# Editing a helical minibinder against an AfsR/SARP family regulator

The starting design is a 94-residue minibinder that lays two helices across an AfsR/SARP family transcriptional regulator from Actinomycetes, possibly just one domain of that protein.

Target sequence: MEEDGRLRITLLDGFEAVRGKVVVAIPGARLRSLTVRLALAGGRPVQQHVLADAIWAGDPPAGRAHALQALVSRLRRVLGSAGSVEQTAGGYRLGIDPADVDALRFERRAAAGRQCLRAGDPLGAAALLGDATALWGAWPGAEPAVS

Starting binder: QDILEELREKLFPNIDELRKLLEQAQESLESGGDGVEALLEKLFEKVEEATENFRRVLSEVREFEEEKLEEDDEDDEEEEEEEEEEEEEEEEEE

Backbone model:
């Protein structure tokens, strides 16, 4: 673990936001849904309507853009110095590296393993998939192989 | 709507099965690799399914269903007439 103080998001074994080894509390289902959707984008912009659909799928408020702005303002306050939420041309993005989102890291490792299998390297494929499954349940407070 | 519960059910509904199949693949590798490709192919099928569901949750276009069913669902810009609507929803505490 090289960077203490970087925001990390776990999704594989339940939602948690962590900076270093300190939990960042993100209260409320709507705020967590916003955070999860932004984190799954891996730091790429997410359009406003996508975020609003994720947050209010069955019961959108009359002023969705305004309601989303209020949630983003609250998320910024909750994150403080641990992370940033930037407005983009059509939406928002979370200042996070995709490697710091466990689900995205799993996907990357599994994709590499699949490429090894397609290249005729079943030993490498198994090793990479094993590395990917070690992320499950071991991030961010525990070491994958050494606890 | 609880996206966390949706993620668990759609992304990795059966991590224990994945781990069991990986264990079988590792045993086959130790035994000389007989049948390893079939086991690994099954493992990557499960991973591919999880990745596809994951991508649907990540939908930047519309969200929910098909990967490429709707190509142009909105006309581009709705004209950025920013009209400040002062509607405070229940989550606004400031």
């Amino acid at each position: 673990m090289e960077e203490d103080g970087r925001l990390r998001i776990t999704l594989l074994d339940g939602f948690e936001a962590v900076r270093g080894k300190v939990v960042v509390a993100i209260p409320g289902a709507r705020l967590r849904s916003l955070t999860v959707r932004l984190a799954l984008a891996g730091g790429r912009p997410v359009q406003q309507h996508v975020l609003a659909d994720a947050i209010w799928a069955g019961d959108p408020p009359a002023g969705r853009a305004h309601a989303l702005q209020a949630l983003v303002s609250r998320l910024r306050r909750v994150l403080g110095s641990a992370g940033s939420v930037e407005q983009t041309a059509g939406g928002y993005r979370l200042g996070i590296d995709p490697a710091d989102v466990d689900a995205l890291r799993f996907e990357r490792r599994a994709a590499a393993g699949r490429q090894c299998l397609r290249a005729g390297d079943p030993l490498g494929a198994a090793a990479l998939l094993g590395d990917a499954t070690a992320l499950w349940g071991a991030w961010p407070g525990a070491e994958p192989a050494v606890s | 709507q609880d996206i966390l519960e949706e993620l668990r059910e759609k992304l990795f509904p059966n991590i224990d099965e994945l781990r069991k199949l990986l264990e079988q693949a590792q045993e086959s590798l130790e035994s000389g690799g007989d049948g390893v490709e079939a086991l690994l192919e099954k493992l990557f099928e499960k991973v591919e399914e999880a990745t596809e569901n994951f991508r649907r949750v990540l939908s930047e276009v519309r969200e929910f269903e098909e990967e490429k069913l709707e190509e142009d669902d909105e006309d581009d810009e709705e004209e950025e007439e920013e009209e400040e609507e002062e509607e405070e929803e229940e989550e606004e505490e400031e």

The binder's first helix runs from target F15 and V36, past W136, to L123. Its second helix sets L40, L43 and F44 against a largely nonpolar patch around target L117, A126 and L129, while binder F54 lies near target A103 and L104.

Every structure here, and every gain, loss or tie, is computed rather than measured. Each trial edits the incumbent, the best design so far, and is compared with it.

## Trial 1: F12K

Binder F12, in the first helix, rests against target L12, F106 and W136. How would you characterise the impact of F12K on the bound state?

Prediction: The bound state is essentially unaltered, and the starting design stays.

Lysine finds no lasting partner. The binder shifts and its F54 picks up target L12, which may offset the lost ring.

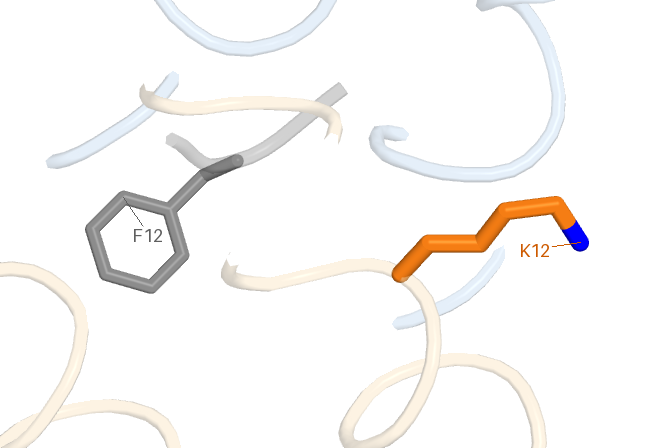
F12K, with the old binder laid onto the new pose and no target residue near enough to draw; close-ups show old side chains gray, new ones orange and target residues blue. These views use one predicted model apiece and draw its polar contacts as dashes; the description keeps to bonds found in a majority of the models.

## Trial 2: F44L and E84K

In the second helix, binder F44 touches target G113, R114, L117 and A125, while E84 has no stable contact. What would you expect from F44L and E84K together?

Prediction: Expect stronger binding, probably. Both edits pass into the new incumbent.

The pose shifts, and L44 keeps G113, R114 and L117 but trades A125 for L129. K84 stays unengaged. A smaller side chain may seat better here, although neither edit is tested alone.

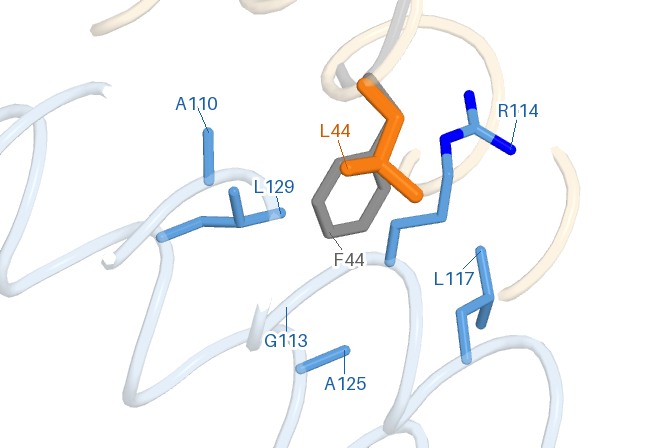
F44L with target A110, G113, R114, L117, A125 and L129.

## Trial 3: L44I

Binder L44 lies against target G113, R114, L117 and L129. Determine whether binding rises after L44I.

Prediction: No, it falls sharply, and L44 stays.

No reliable pose emerges. Unlike leucine and phenylalanine, isoleucine branches right beside the backbone, which may crowd this site and suits a helix less well.

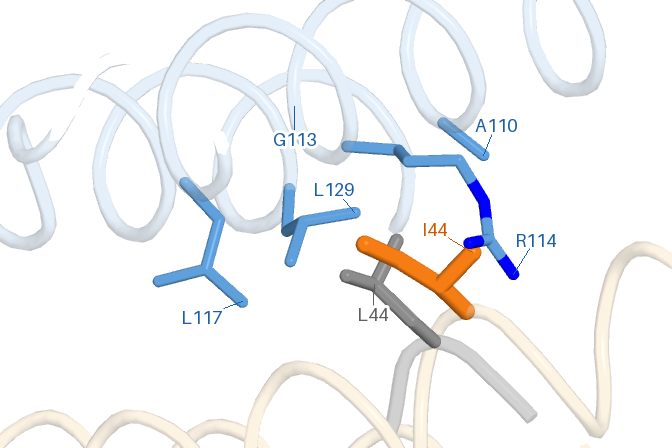
L44I with target A110, G113, R114, L117 and L129.

## Trial 4: L4F

Binder L4, early in the first helix, meets target F15, R32 and V36. Does the L4F variant bind less or more avidly than the incumbent?

Prediction: About equally avidly, so the edit is not kept.

The ring retains F15 and V36 but not R32 as the binder shifts. Either nonpolar side chain seems able to cover this patch.

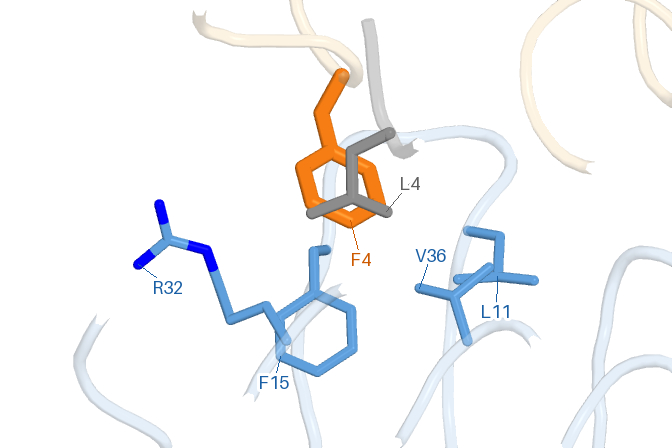
L4F with target L11, F15, R32 and V36.

## Trial 5: E41Q

Binder E41, in the second helix, leans on target L117. What does E41Q do to the bound state?

Prediction: The bound state is destabilised, and E41 stays.

The variant cannot be placed with confidence. Glutamine is similar in size, so the L117 contact hardly explains this. The lost negative charge, near target R114, may matter.

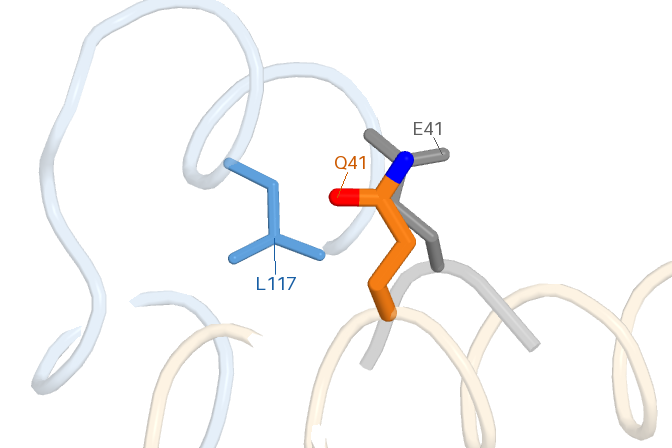
E41Q with target L117.

## Trial 6: V36M

Binder V36, in the second helix, just grazes target P122. What would you expect if V36M were tested against the target?

Prediction: Expect weaker binding, likely. V36 is retained.

The modelled pose becomes uncertain. A light contact need not mean spare room, and the longer methionine may crowd this spot.

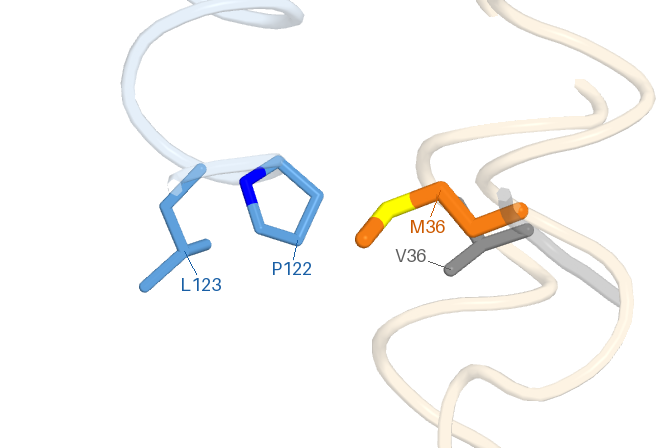
V36M with target P122 and L123.

## Trial 7: I3T and E86I

Binder I3 touches target S33 and V36, while E86, far along the second helix, has no regular partner. Determine whether binding rises after I3T and E86I.

Prediction: No, it stays about flat, and neither edit is kept.

T3 loses its hold and I86 only brushes target A70. In the shifted pose, binder R8 reaches target G14. The I3 contacts look dispensable, though the edits could offset each other.

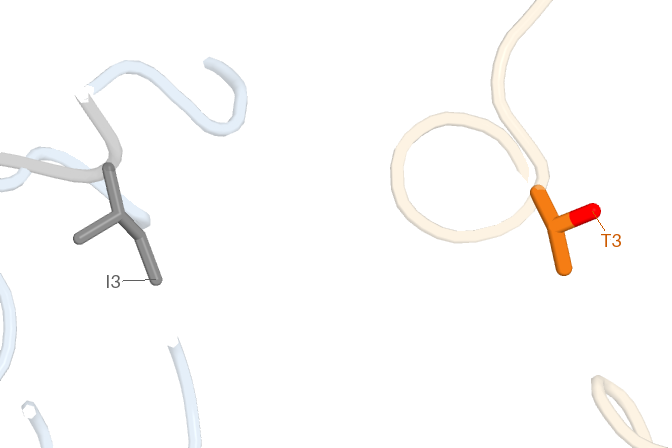
I3T, with the old binder laid onto the new pose and no target residue near enough to draw.

## Trial 8: F64D

Binder F64, in the second helix, sits against target Q47 and H49. Can you tell whether the F64D variant binds less or more avidly?

Prediction: Roughly as avidly as the incumbent, which stands.

Aspartate makes no lasting contact. The ring, lying on polar side chains, was probably contributing little.

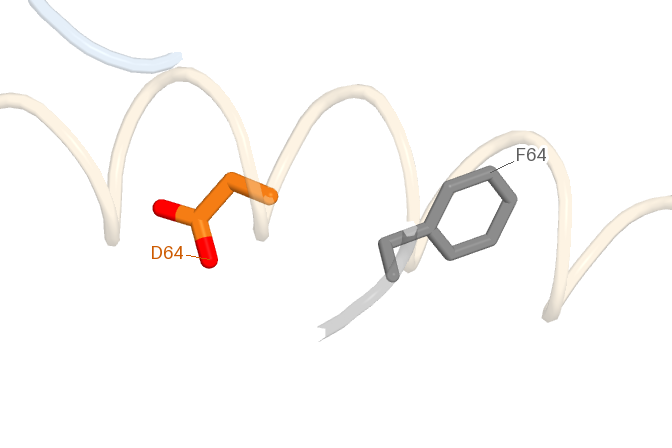
F64D, with the old binder laid onto the new pose and no target residue close enough to show.

## Trial 9: L29P

Binder L29, late in the first helix, contacts target L123. How would you characterise the effect of L29P on the bound state?

Prediction: The bound state is destabilised, so L29 remains.

There is no trustworthy pose. Proline lacks the backbone NH that a helix uses for hydrogen bonding, so it probably distorts the helix as well as removing a leucine contact.

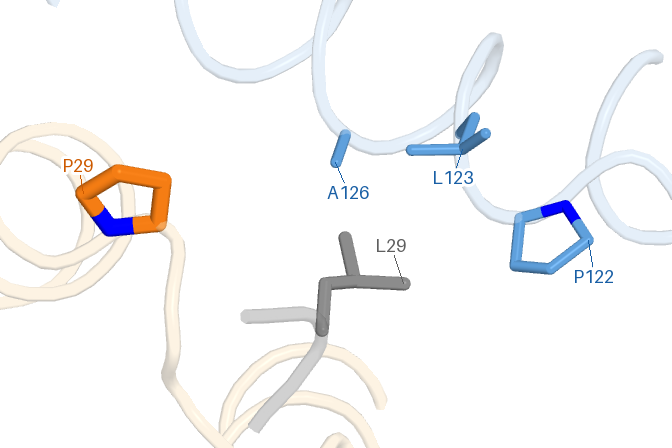
L29P, with the variant laid onto the earlier design's pose, beside target P122, L123 and A126.

## Trial 10: L40I and F64D

Binder L40 nestles among target L117, P122 and A126, and binder F64 touches target Q47 and H49. What would you expect from L40I combined with F64D?

Prediction: Expect much weaker binding. Both edits are dropped.

No dependable pose is found. Since F64D alone changes little, L40I is the likely cause. As at binder position 44, branching beside the backbone may be a poor fit.

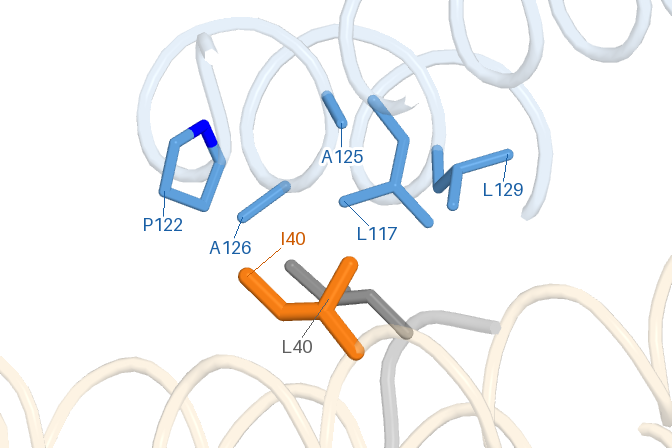
L40I with target L117, P122, A125, A126 and L129.

## Trial 11: E86Y

Binder E86, in the acidic end of the second helix, has no settled target contact. Determine whether binding rises after E86Y.

Prediction: No, it holds about level, and E86 stays.

The pose shifts, but tyrosine finds no partner either. An aromatic ring presumably offers little without a surface to cover.

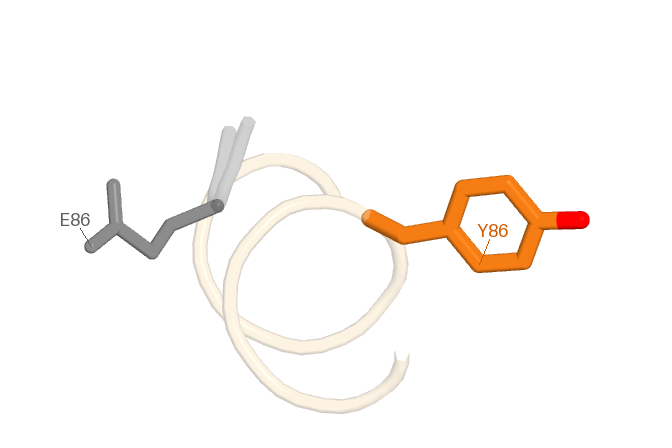
E86Y, with the old binder laid onto the new pose and no target residue within drawing range.

## Trial 12: L58V

Binder L58, in the second helix, meets target L40. Would the L58V variant bind less or more avidly than the incumbent?

Prediction: About equally avidly, and L58 is retained.

Valine still reaches target L40 after a shift in pose. This site apparently accepts a shorter, branched side chain.

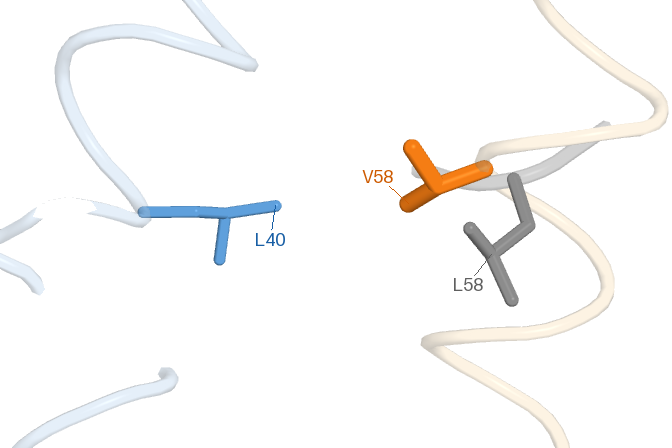
L58V, with the old binder laid onto the new pose, beside target L40.

## Trial 13: L7K and L58N

Binder L7, in the first helix, lightly touches target V36 and L40, and binder L58 also rests on target L40. How do L7K and L58N together affect the bound state?

Prediction: The bound state is little altered, and neither edit is adopted.

K7 has no stable contact, and binder L4 slips off target F15 and R32. N58 hydrogen-bonds to target R37, which may compensate for the lost nonpolar contacts.

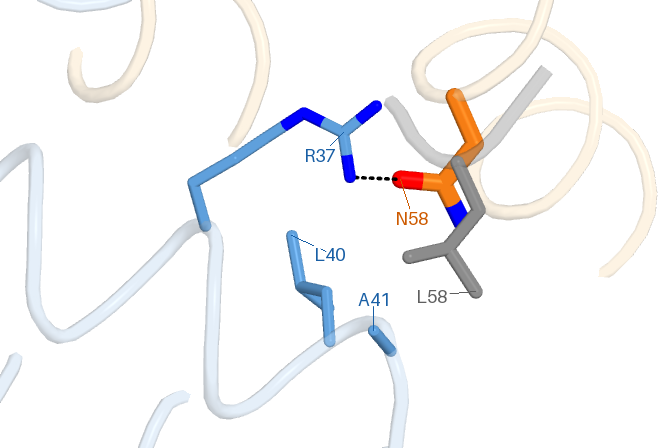
L58N with target R37, L40 and A41.

## Trial 14: E48G

Binder E48, in the second helix, forms a salt bridge with target R114. What would you expect if E48G were applied?

Prediction: Expect weaker binding, likely, so E48 stays.

The binder has no well-defined placement. Glycine removes the charge pair and tends to loosen a helix, and either could be responsible.

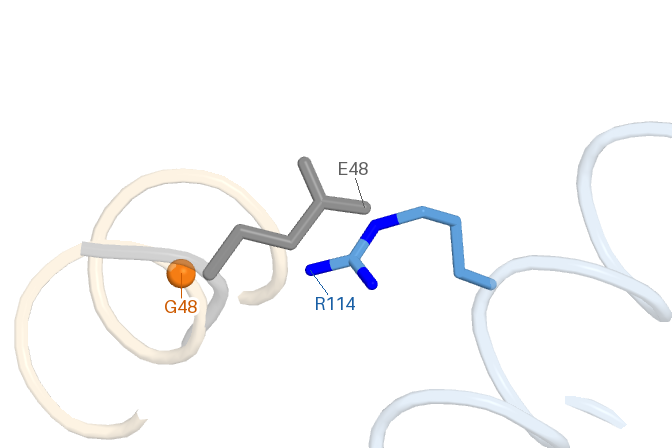
E48G with target R114.

## Trial 15: Q1M

Binder Q1, at the loose start of the chain, skims target S33, A54 and A57. Determine whether binding rises after Q1M.

Prediction: No, it stays roughly flat, and the incumbent stands.

Methionine does not settle on the target. A chain end is probably too mobile to profit from a more nonpolar side chain.

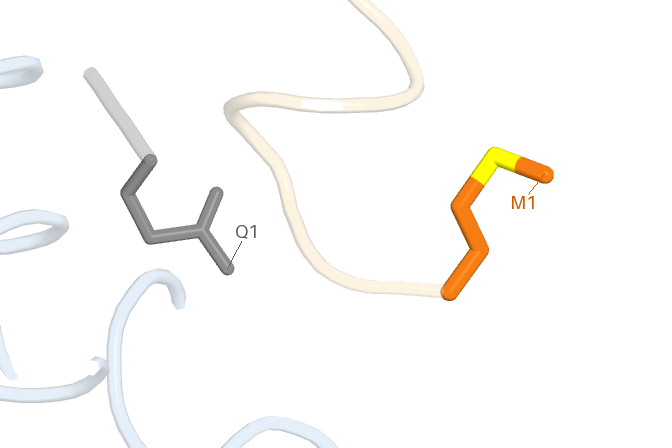
Q1M, with the old binder laid onto the new pose and no target residue near enough to draw.

## Trial 16: V61W

Binder V61, in the second helix, touches target V46. May I ask whether the V61W variant binds less or more avidly?

Prediction: About as avidly, so V61 stays.

The binder shifts, and tryptophan makes only glancing contact with target R37. The extra bulk seems to find no pocket.

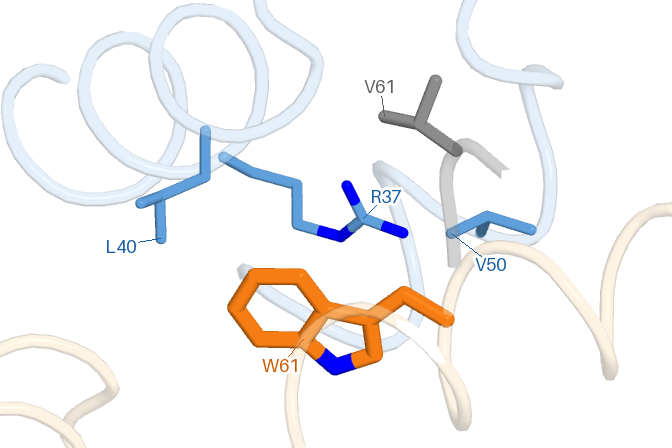
V61W, with the old binder laid onto the new pose, beside target R37, L40 and V50.

## Trial 17: L18M

Binder L18, midway along the first helix, only brushes target T133. How would you characterise the impact of L18M on the bound state?

Prediction: The bound state is stabilised, and M18 joins the incumbent.

Methionine lies against both target T133 and F106, probably because its long, flexible chain reaches further. As the pose shifts, binder R19 gains a hydrogen bond to the backbone of target G137.

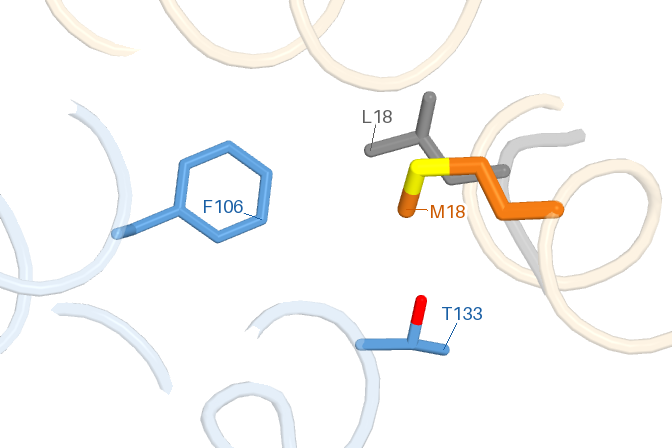
L18M with target F106 and T133.

## Trial 18: R19H

Binder R19, in the first helix, hydrogen-bonds to the backbone of target G137 and lies against target W139. What would you expect from R19H?

Prediction: Expect much stronger binding. H19 is carried forward.

Histidine gives up both contacts and settles on target T133. The pose shifts, bringing binder F54 onto target W136, while binder E41 loses a salt bridge with target R114. The compact ring may let the helices seat better, though the contacts do not fully explain so large a gain.

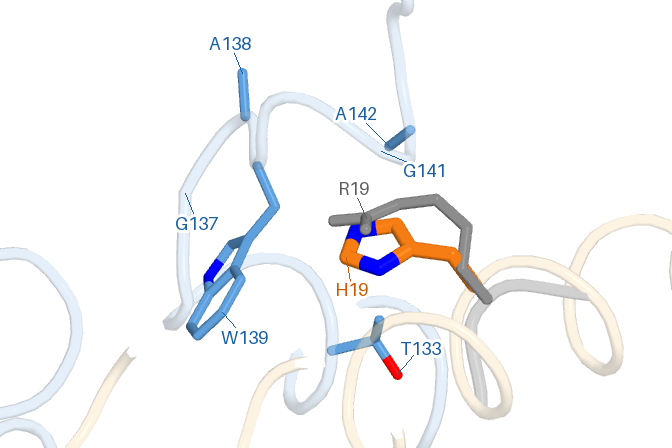
R19H with target T133, G137, A138, W139, G141 and A142.

## The resulting design

The best design carries L18M, R19H, F44L and E84K. It is predicted to bind far better than the start, with a confidently modelled interface.

Final binder: QDILEELREKLFPNIDEMHKLLEQAQESLESGGDGVEALLEKLLEKVEEATENFRRVLSEVREFEEEKLEEDDEDDEEEEEEEKEEEEEEEEEE

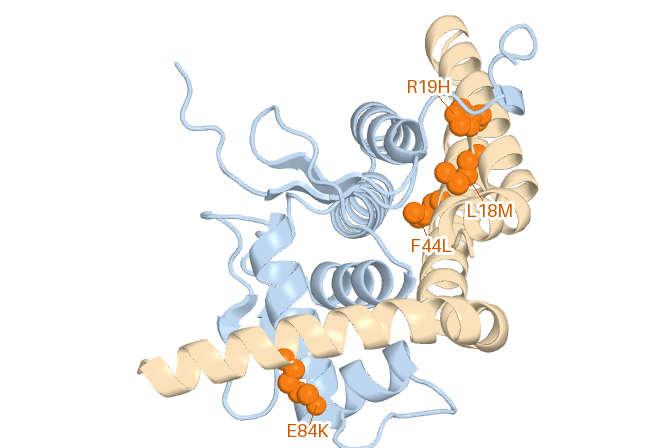
The whole final complex, with the target pale blue, the binder pale orange and the side chains that differ from the start as orange spheres.

## What this target wants from a binder

The predictions favor a closely fitted nonpolar face along the target surface from F106 to W136. Binder positions 40 and 44 do best with leucine, covering target L117, P122, A126 and L129. Beside them, a compact valine at binder position 36 meets target P122, and leucine at 29 meets target L123.

In the first helix, they favor methionine at 18, reaching target F106 and T133, and histidine at 19, also on T133. Binder F54 spans target F106 and W136 in the final model, though no trial tests it.

Glutamate is favored at binder positions 41 and 48, the latter paired with target R114. Binder R55, D76 and E79 make further, untested salt bridges with target E107, R30 and R74, respectively.

Binder positions 1, 3, 4, 7, 12, 58, 61, 64 and 86 tolerate the edits tried without a predicted gain. The changes to avoid, on these predictions, are isoleucine at 44 and probably at 40, methionine at 36, proline at 29, glutamine at 41 and glycine at 48.